# Substitutions in a nanobody modelled against translation initiation factor IF-3

Target, IF-3 from Pseudomonadota (possibly a single domain): MGDCNISTPDNKQNRKNQEIRVPRVRVIGSDGEMVGVLSRDEALAKAEEEGLDLVEIQPQADPPVCKIMDFGKFKFEQQKMANEAKKKTKQVE

Starting nanobody (VHH): QVQLVETGGGLVQPGGSLRLSCTASGFISSYFLLTWYRQAPGKQRELVAVIEPRNGNTNYTDSVRGRFTISRDNTKNMVYLQMNSLKPEDTAVYYCNVDGYDSWGQGTQVTVSS

Predicted structure:
């Protein structure tokens, strides 16, 4: 049990696609268009038409706010930035 | 890691104007949507304005239409919110954010009081 709490895979990550369980969401399109409030199923269909993901960006809003975007590319760019920050950290012991 | 600093809040009379600024330090991909949110006491955080940095498209919620303008300075990683014709119901802490990125600043307090 020595590595418990070192990594928390469910730590505050955005919900996407089928993980979104609310019936209605406010949708922002991939170009920043204010699409409006859609049912969950309509929002999912719109993202799939573009080959993108529906990502819940503000779950505490009423209704929750979602954006259509490429979640995989977003995660890749987040990891790229985190890796660059680690390279700037000196290892002095 | 992206760090966000909001400034420009203050106390203003109804009908007045304020310009909020958001300085972002660190990497910001043009893929990320830039947004302003606000949260009044006892209420949920609500969307105010968005700007898509790749094409400059802007959009606003109905409650601020015609009164607020979001813009970006590409040379300085800054986002602005020009707020005109302020009303008491605009009183809130305002936050900028990079959509889909879990990083929030402290926000800046805007108080509109008659």
């Amino acid at each position: 049990m020595g590595d418990c709490n070192i990594s928390t895979p469910d730590n505050k990550q955005n919900r996407k696609n089928q993980e979104i369980r609310v019936p209605r969401v406010r949708v922002i399109g991939s170009d920043g268009e204010m699409v409006g409030v859609l049912s969950r199923d309509e929002a999912l269909a719109k993202a799939e038409e573009e080959g993108l993901d529906l990502v819940e960006i503000q779950p505490q809003a009423d209704p929750p706010v979602c954006k259509i975007m490429d979640f995989g590319k977003f995660k890749f760019e987040q990891q790229k930035m985190a890796n660059e920050a680690k390279k700037k950290t000196k290892q002095v012991e | 890691q992206v760090q966000l600093v909001e400034t420009g809040g203050g106390l203003v009379q109804p009908g007045g104007s304020l310009r909020l600024s958001c300085t972002a330090s660190g990497f910001i991909s043009s893929y990320f949507l830039l947004t302003w949110y606000r949260q009044a006491p006892g209420k949920q955080r609500e969307l105010v304005a968005v700007i898509e940095p790749r094409n400059g498209n802007t959009n606003y919620t109905d409650s601020v239409r015609g009164r607020f303008t979001i813009s970006r300075d590409n040379t300085k990683n800054m986002v602005y919110l020009q707020m005109n014709s302020l009303k008491p119901e605009d009183t809130a802490v305002y936050y900028c954010n990079v959509d889909g990125y879990d990083s929030w600043g402290q926000g800046t307090q805007v108080t509109v009081s008659s």

The site spans a helical face of the target (F74, E77, M81), neighbouring strands (I28, I57, Q58, K67, M69) and a loop running from D31 to M34. The nanobody meets it with all three CDRs and some framework residues. Numbering is sequential along each chain, not by an antibody scheme. All structures and binding effects here are computed, not measured, and may be mistaken. Each design makes one substitution in the nanobody and is compared with the best design so far.

Design 1. Y101W in CDR3 raises predicted affinity. The tyrosine rests against target M81, and the larger indole keeps that contact while reaching A82, probably covering more nonpolar helix surface. Nanobody F32 also gains contact with target E77, although nanobody R54 comes near the like-charged target K67. W101 is carried forward.

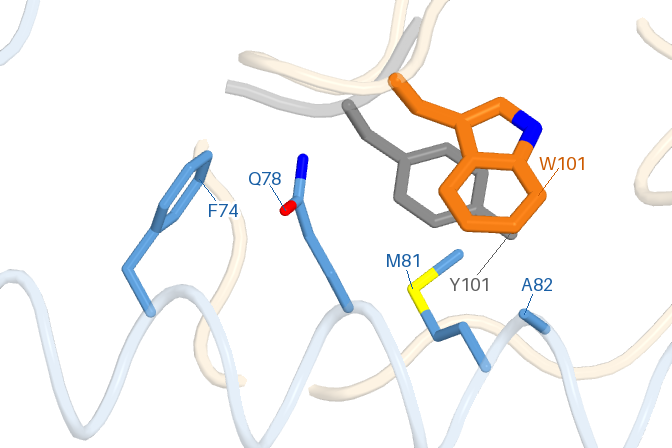
Y101W beside target F74, Q78, M81 and A82, with the old side chain in gray, the new one in orange and target residues in blue. Only one of the repeated predictions is pictured each time, with dashes for its possible hydrogen bonds; the discussion ignores those that don't recur across predictions.

Design 2. With N59Y in CDR2, predicted affinity falls sharply. The asparagine hydrogen-bonds to the backbone of target G32 and lies against E33 and M34, whereas tyrosine keeps only M34. Framework residues Y37 and L47 also lose target A61 and V65, respectively. The ring appears unable to replace a short amide fitted to the loop backbone.

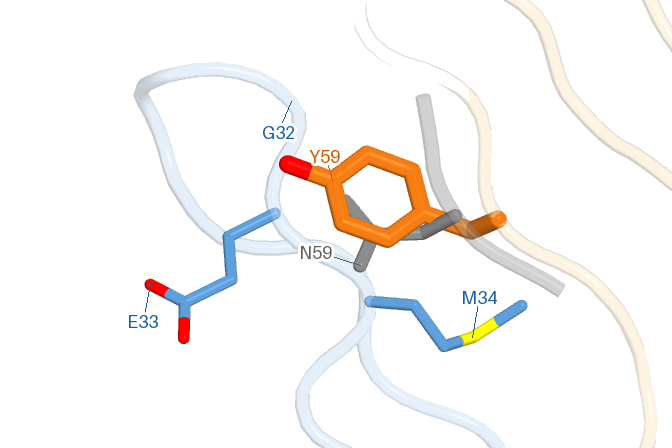
N59Y beside target G32, E33 and M34.

Design 3. D99W in CDR3 gives a much poorer predicted binder. The aspartate touches target I57. Tryptophan adds N14, V55, M69, F74 and a hydrogen bond to the I57 backbone, but nanobody F27 loses target K80 and E84, and F32 loses E77. The added bulk may shift CDR1 on the helix, and the missing negative charge may also matter.

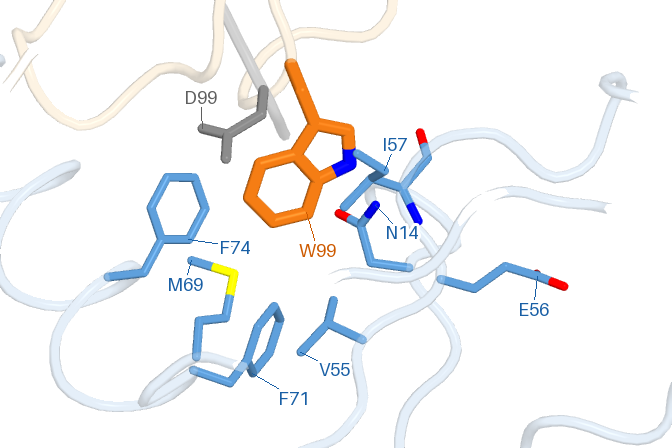
D99W among target N14, V55, I57, M69 and F74.

Design 4. The design carrying D102K in CDR3 is more likely to bind, by the model. The aspartate has no stable contact with the target, while the longer lysine donates a hydrogen bond to the backbone of target K12. That extra reach may explain the gain, though the charge reversal could also contribute. K102 is retained alongside W101.

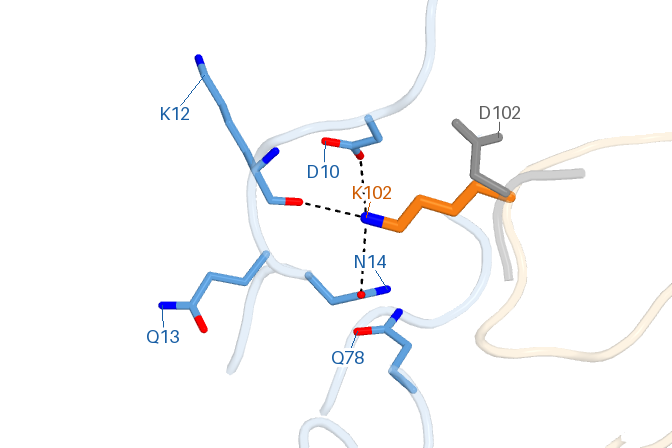
D102K near target D10, K12, Q13 and N14.

Design 5. F32L in CDR1 decreases predicted affinity substantially. The phenylalanine lies across target F74, E77, Q78 and M81, but leucine reaches only F74, and nanobody W101 loses its contact with M81. Hydrophobicity alone seems insufficient here: the broad ring probably both covers the helix and supports the neighbouring contact.

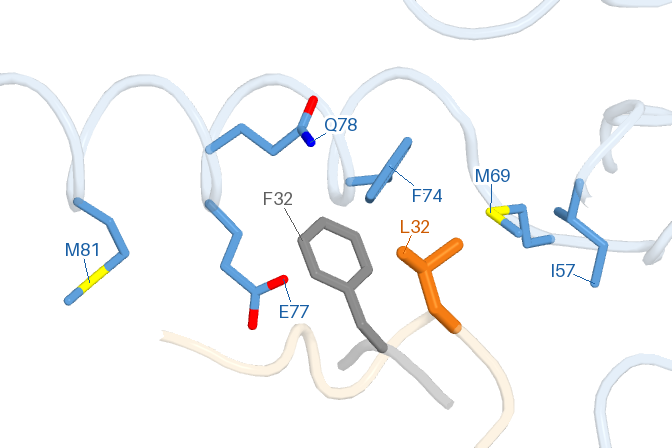
F32L facing target F74, E77, Q78 and M81.

Design 6. N97S in CDR3 leaves predicted affinity about the same. Asparagine and serine each only graze target Q58, so shortening this polar side chain seems to cost little. A new hydrogen bond between nanobody D99 and Q58 brings no clear benefit, and N97 stays.

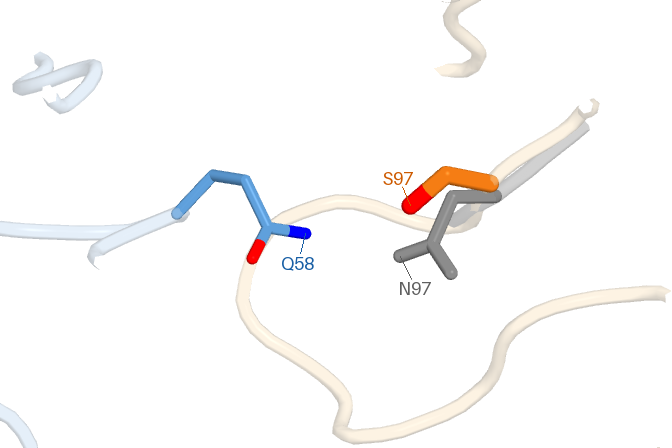
N97S next to target Q58.

Design 7. Predicted affinity falls with E52R in CDR2. The glutamate touches target D31 and forms a salt bridge with K67. Arginine pairs with D31 instead, and nanobody D99 takes up K67, but nanobody N55 and N57 lose their hydrogen bonds to the D31 backbone. The long, positive side chain may disturb the fit of CDR2 by more than the new ion pairs repay.

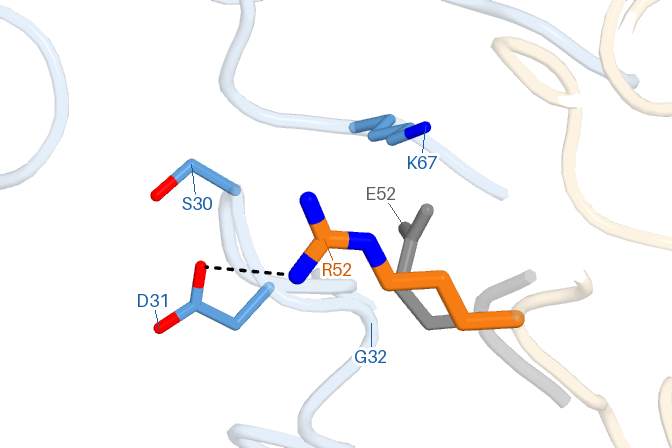
E52R with target S30, D31, G32 and K67.

Design 8. F32S in CDR1 makes the nanobody far less likely to bind, by the model. The variant cannot be placed reliably on the target, so its contacts are unknown. A small polar serine presumably leaves bare the patch of target F74, E77, Q78 and M81 that phenylalanine covers. Together with the leucine result, this points to a need for the ring.

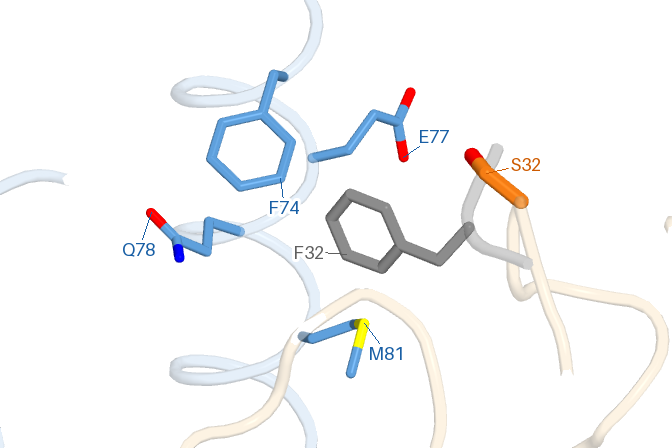
F32S, laid onto the earlier design's pose, with target F74, E77, Q78 and M81.

Design 9. After F27L in CDR1, predicted affinity is essentially unchanged. The phenylalanine sits against target K80, M81 and E84, while leucine only brushes M81 and K88. The thinner contact carries no evident penalty, suggesting that an aromatic ring is not required at this position. F27 is kept.

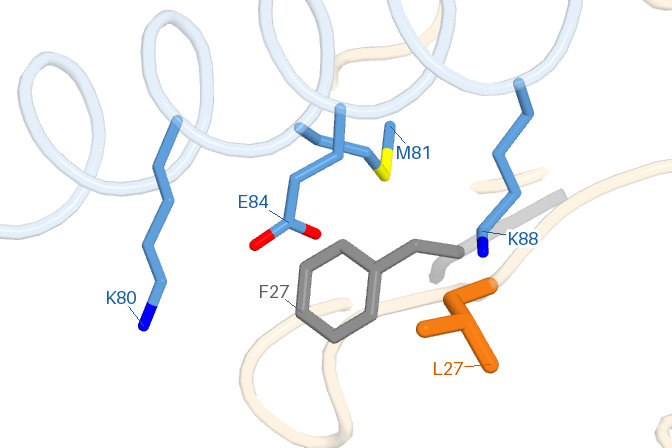
F27L along target K80, M81, E84 and K88.

Design 10. F27N, at the same CDR1 position, yields a far poorer predicted binder. No dependable arrangement of the complex emerges to compare with the phenylalanine's contacts at target K80, M81 and E84. Since leucine is tolerated and asparagine is not, the position probably needs nonpolar character, either to meet the helix or to hold CDR1 in shape.

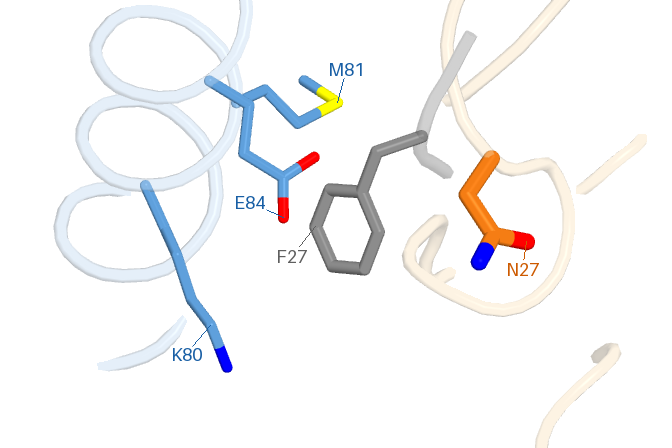
F27N with target K80, M81 and E84.

Design 11. Y31L in CDR1 lowers predicted affinity. The tyrosine contacts target M69, K73, F74 and E77 and hydrogen-bonds to the backbone of D70. Leucine retains only E77. Being shorter and without a hydroxyl, it apparently cannot span the stretch from strand to helix.

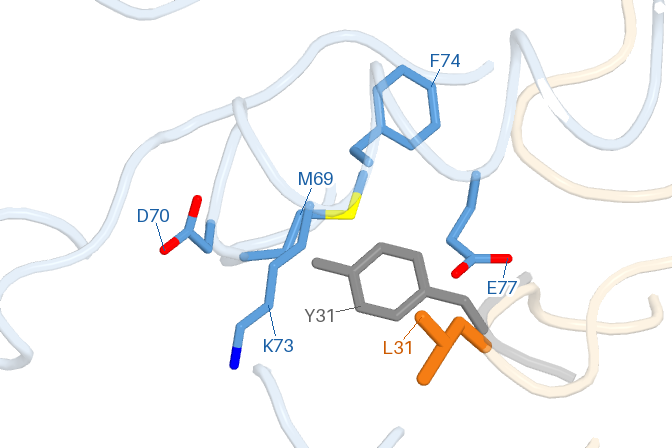
Y31L near target M69, D70, K73, F74 and E77.

Design 12. With D99L in CDR3, predicted affinity decreases steeply. The aspartate's contact is with the hydrophobic target I57, which might seem to suit leucine, yet the modelled complex is too uncertain to show new contacts. Both leucine and tryptophan remove the carboxylate, so the acidic group may matter more than that contact suggests.

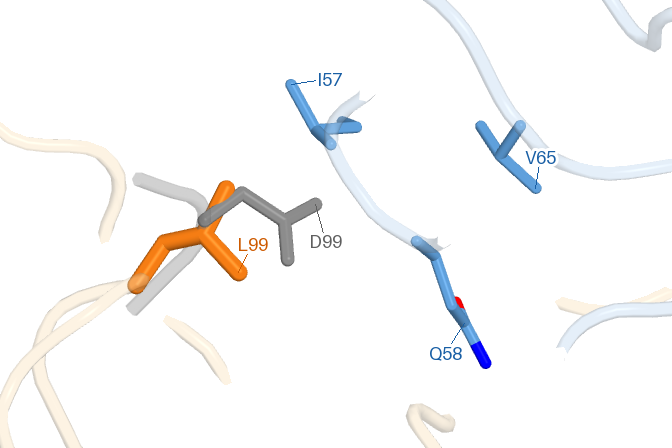
D99L with target I57, Q58 and V65.

Design 13. The Y31D variant, altered in CDR1, is much less likely to bind, by the model. The tyrosine's contacts with target M69, D70, K73 and F74 disappear, and the aspartate lies against the likewise negative E77. Nanobody R54 also comes close to the positive target K73. Charge repulsion on top of the lost ring plausibly explains why the cost exceeds that of leucine.

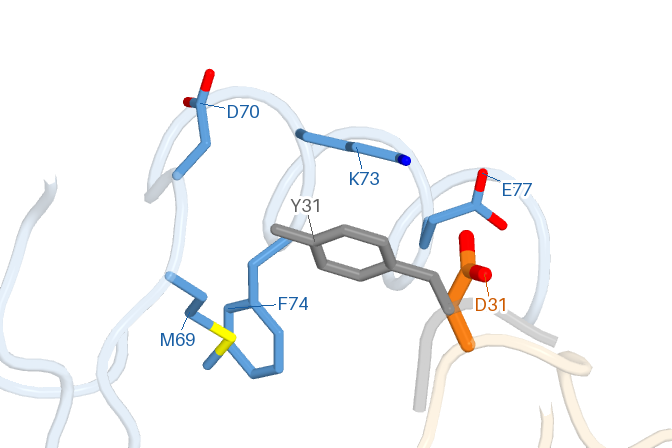
Y31D near target M69, D70, K73, F74 and E77.

Design 14. I28R in CDR1 causes a large fall in predicted affinity. The isoleucine has only slight contact with target M81. The arginine hydrogen-bonds to target E84 through its own backbone, while nanobody S29 loses its hydrogen bond to E77. These changes do not readily explain so large a loss; the isoleucine may help to shape the loop.

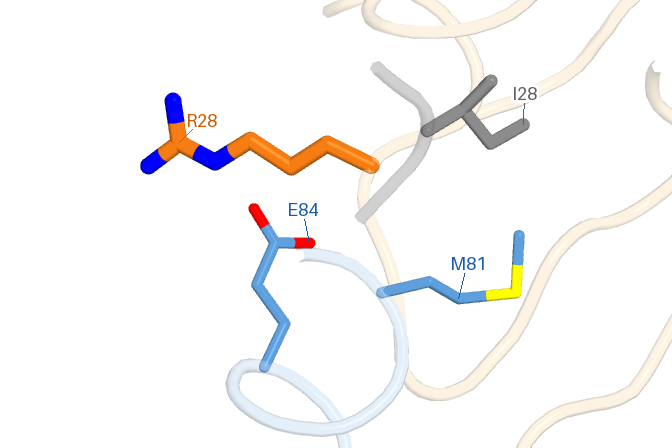
I28R beside target M81 and E84.

Design 15. D99E in CDR3 produces a better predicted binder. Longer by a methylene group, glutamate keeps target I57, adds M69 and F74, and forms a salt bridge with K67. The backbones of nanobody W101 and K102 gain hydrogen bonds to target Q58 and Q60, respectively, although S29 loses its bond to E77. Unlike leucine or tryptophan, glutamate seems to supply both nonpolar contact and a charge suited to K67. E99 joins W101 and K102 in the best design so far.

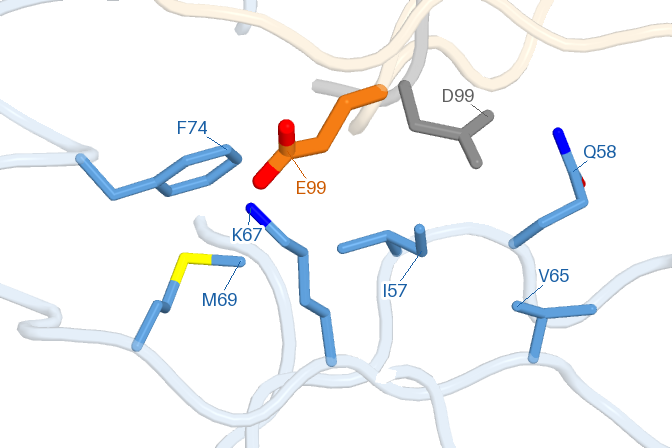
D99E among target I57, Q58, K67, M69 and F74.

Design 16. E52M in CDR2 has little effect on predicted affinity. The glutamate's salt bridge with target K67 gives way to a methionine contact with target D31, and nanobody E99 settles against K67. The bridge from position 52 thus looks dispensable, at least with E99 present, which suggests that arginine's earlier penalty arises from its own charge or size. E52 remains.

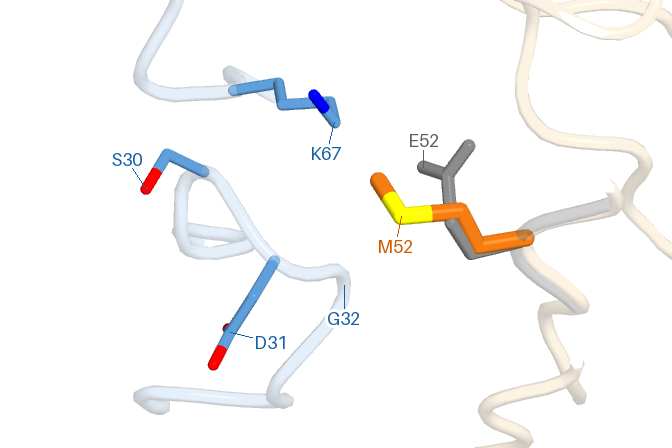
E52M with target S30, D31, G32 and K67.

Design 17. Predicted affinity decreases with Y31S in CDR1. The tyrosine now lies along target K73, F74 and E77, whereas serine makes only marginal contact with E77. A new contact between nanobody L47 and target I28 does not compensate. Like leucine, serine probably pays for lost helix coverage while avoiding the repulsion of aspartate.

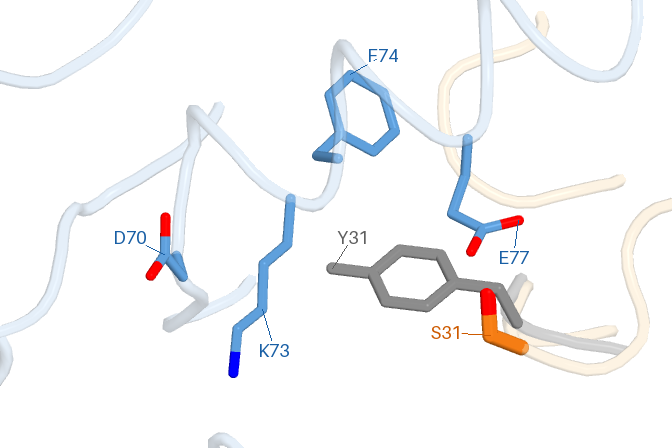
Y31S near target D70, K73, F74 and E77.

Design 18. N59K in CDR2 makes for a markedly poorer predicted binder. Lysine touches target G32, E33 and M34 but lacks the asparagine's hydrogen bond to the G32 backbone. Nanobody N55 and N57 lose their bonds to the target D31 backbone, and E52 loses its salt bridge with K67. As tyrosine also forfeits the G32 bond, that bond probably helps to position the nanobody on this loop.

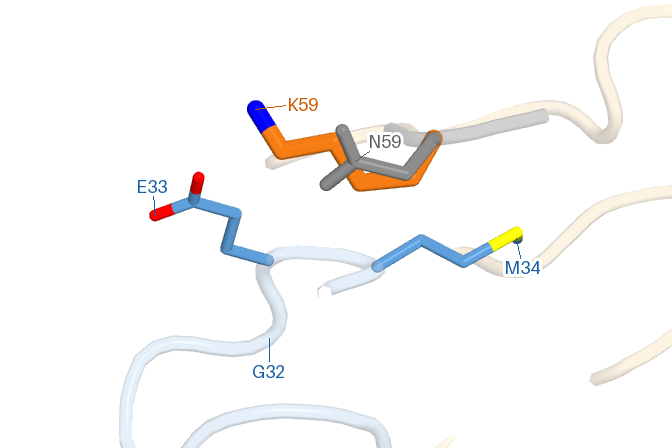
N59K beside target G32, E33 and M34.

The best design overall is design 15, which combines Y101W, D102K and D99E, all in CDR3. It is a much better predicted binder than the starting nanobody, and its interface is modelled with moderate confidence.

Final sequence: QVQLVETGGGLVQPGGSLRLSCTASGFISSYFLLTWYRQAPGKQRELVAVIEPRNGNTNYTDSVRGRFTISRDNTKNMVYLQMNSLKPEDTAVYYCNVEGWKSWGQGTQVTVSS

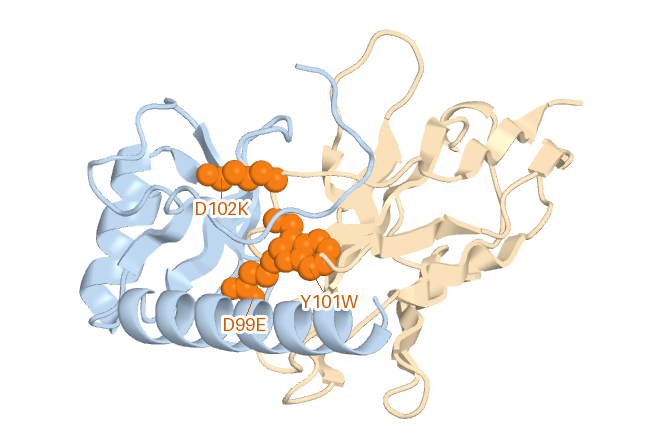
The whole final complex, with the target in pale blue, the nanobody in pale orange and side chains that differ from the start as orange spheres.

Against the target helix from K73 to K88, the predictions favor broad aromatic side chains: tyrosine at nanobody position 31, phenylalanine at 32 and tryptophan at 101. Position 27 accepts phenylalanine or leucine, and isoleucine is preferred to arginine at 28. Where target I57, M69 and F74 adjoin K67, they favor glutamate at 99, which offers both reach and negative charge. Lysine is preferred to aspartate at 102, though in the final model it bonds to target Q60 through its backbone, leaving the role of its side chain uncertain.

At the target loop from D31 to M34, the predictions favor asparagine at nanobody position 59, with N55 and N57 also bonding to the target backbone. Framework residues Y37, L47 and W104 add contacts but are not varied here. Positions 52 and 97 allow some latitude, accepting methionine and serine, respectively. The changes to avoid, by the model, are smaller side chains at 31 or 32, especially an acid at 31 beside target E77; asparagine at 27; leucine or tryptophan at 99; arginine at 28 or 52; and long or bulky replacements at 59.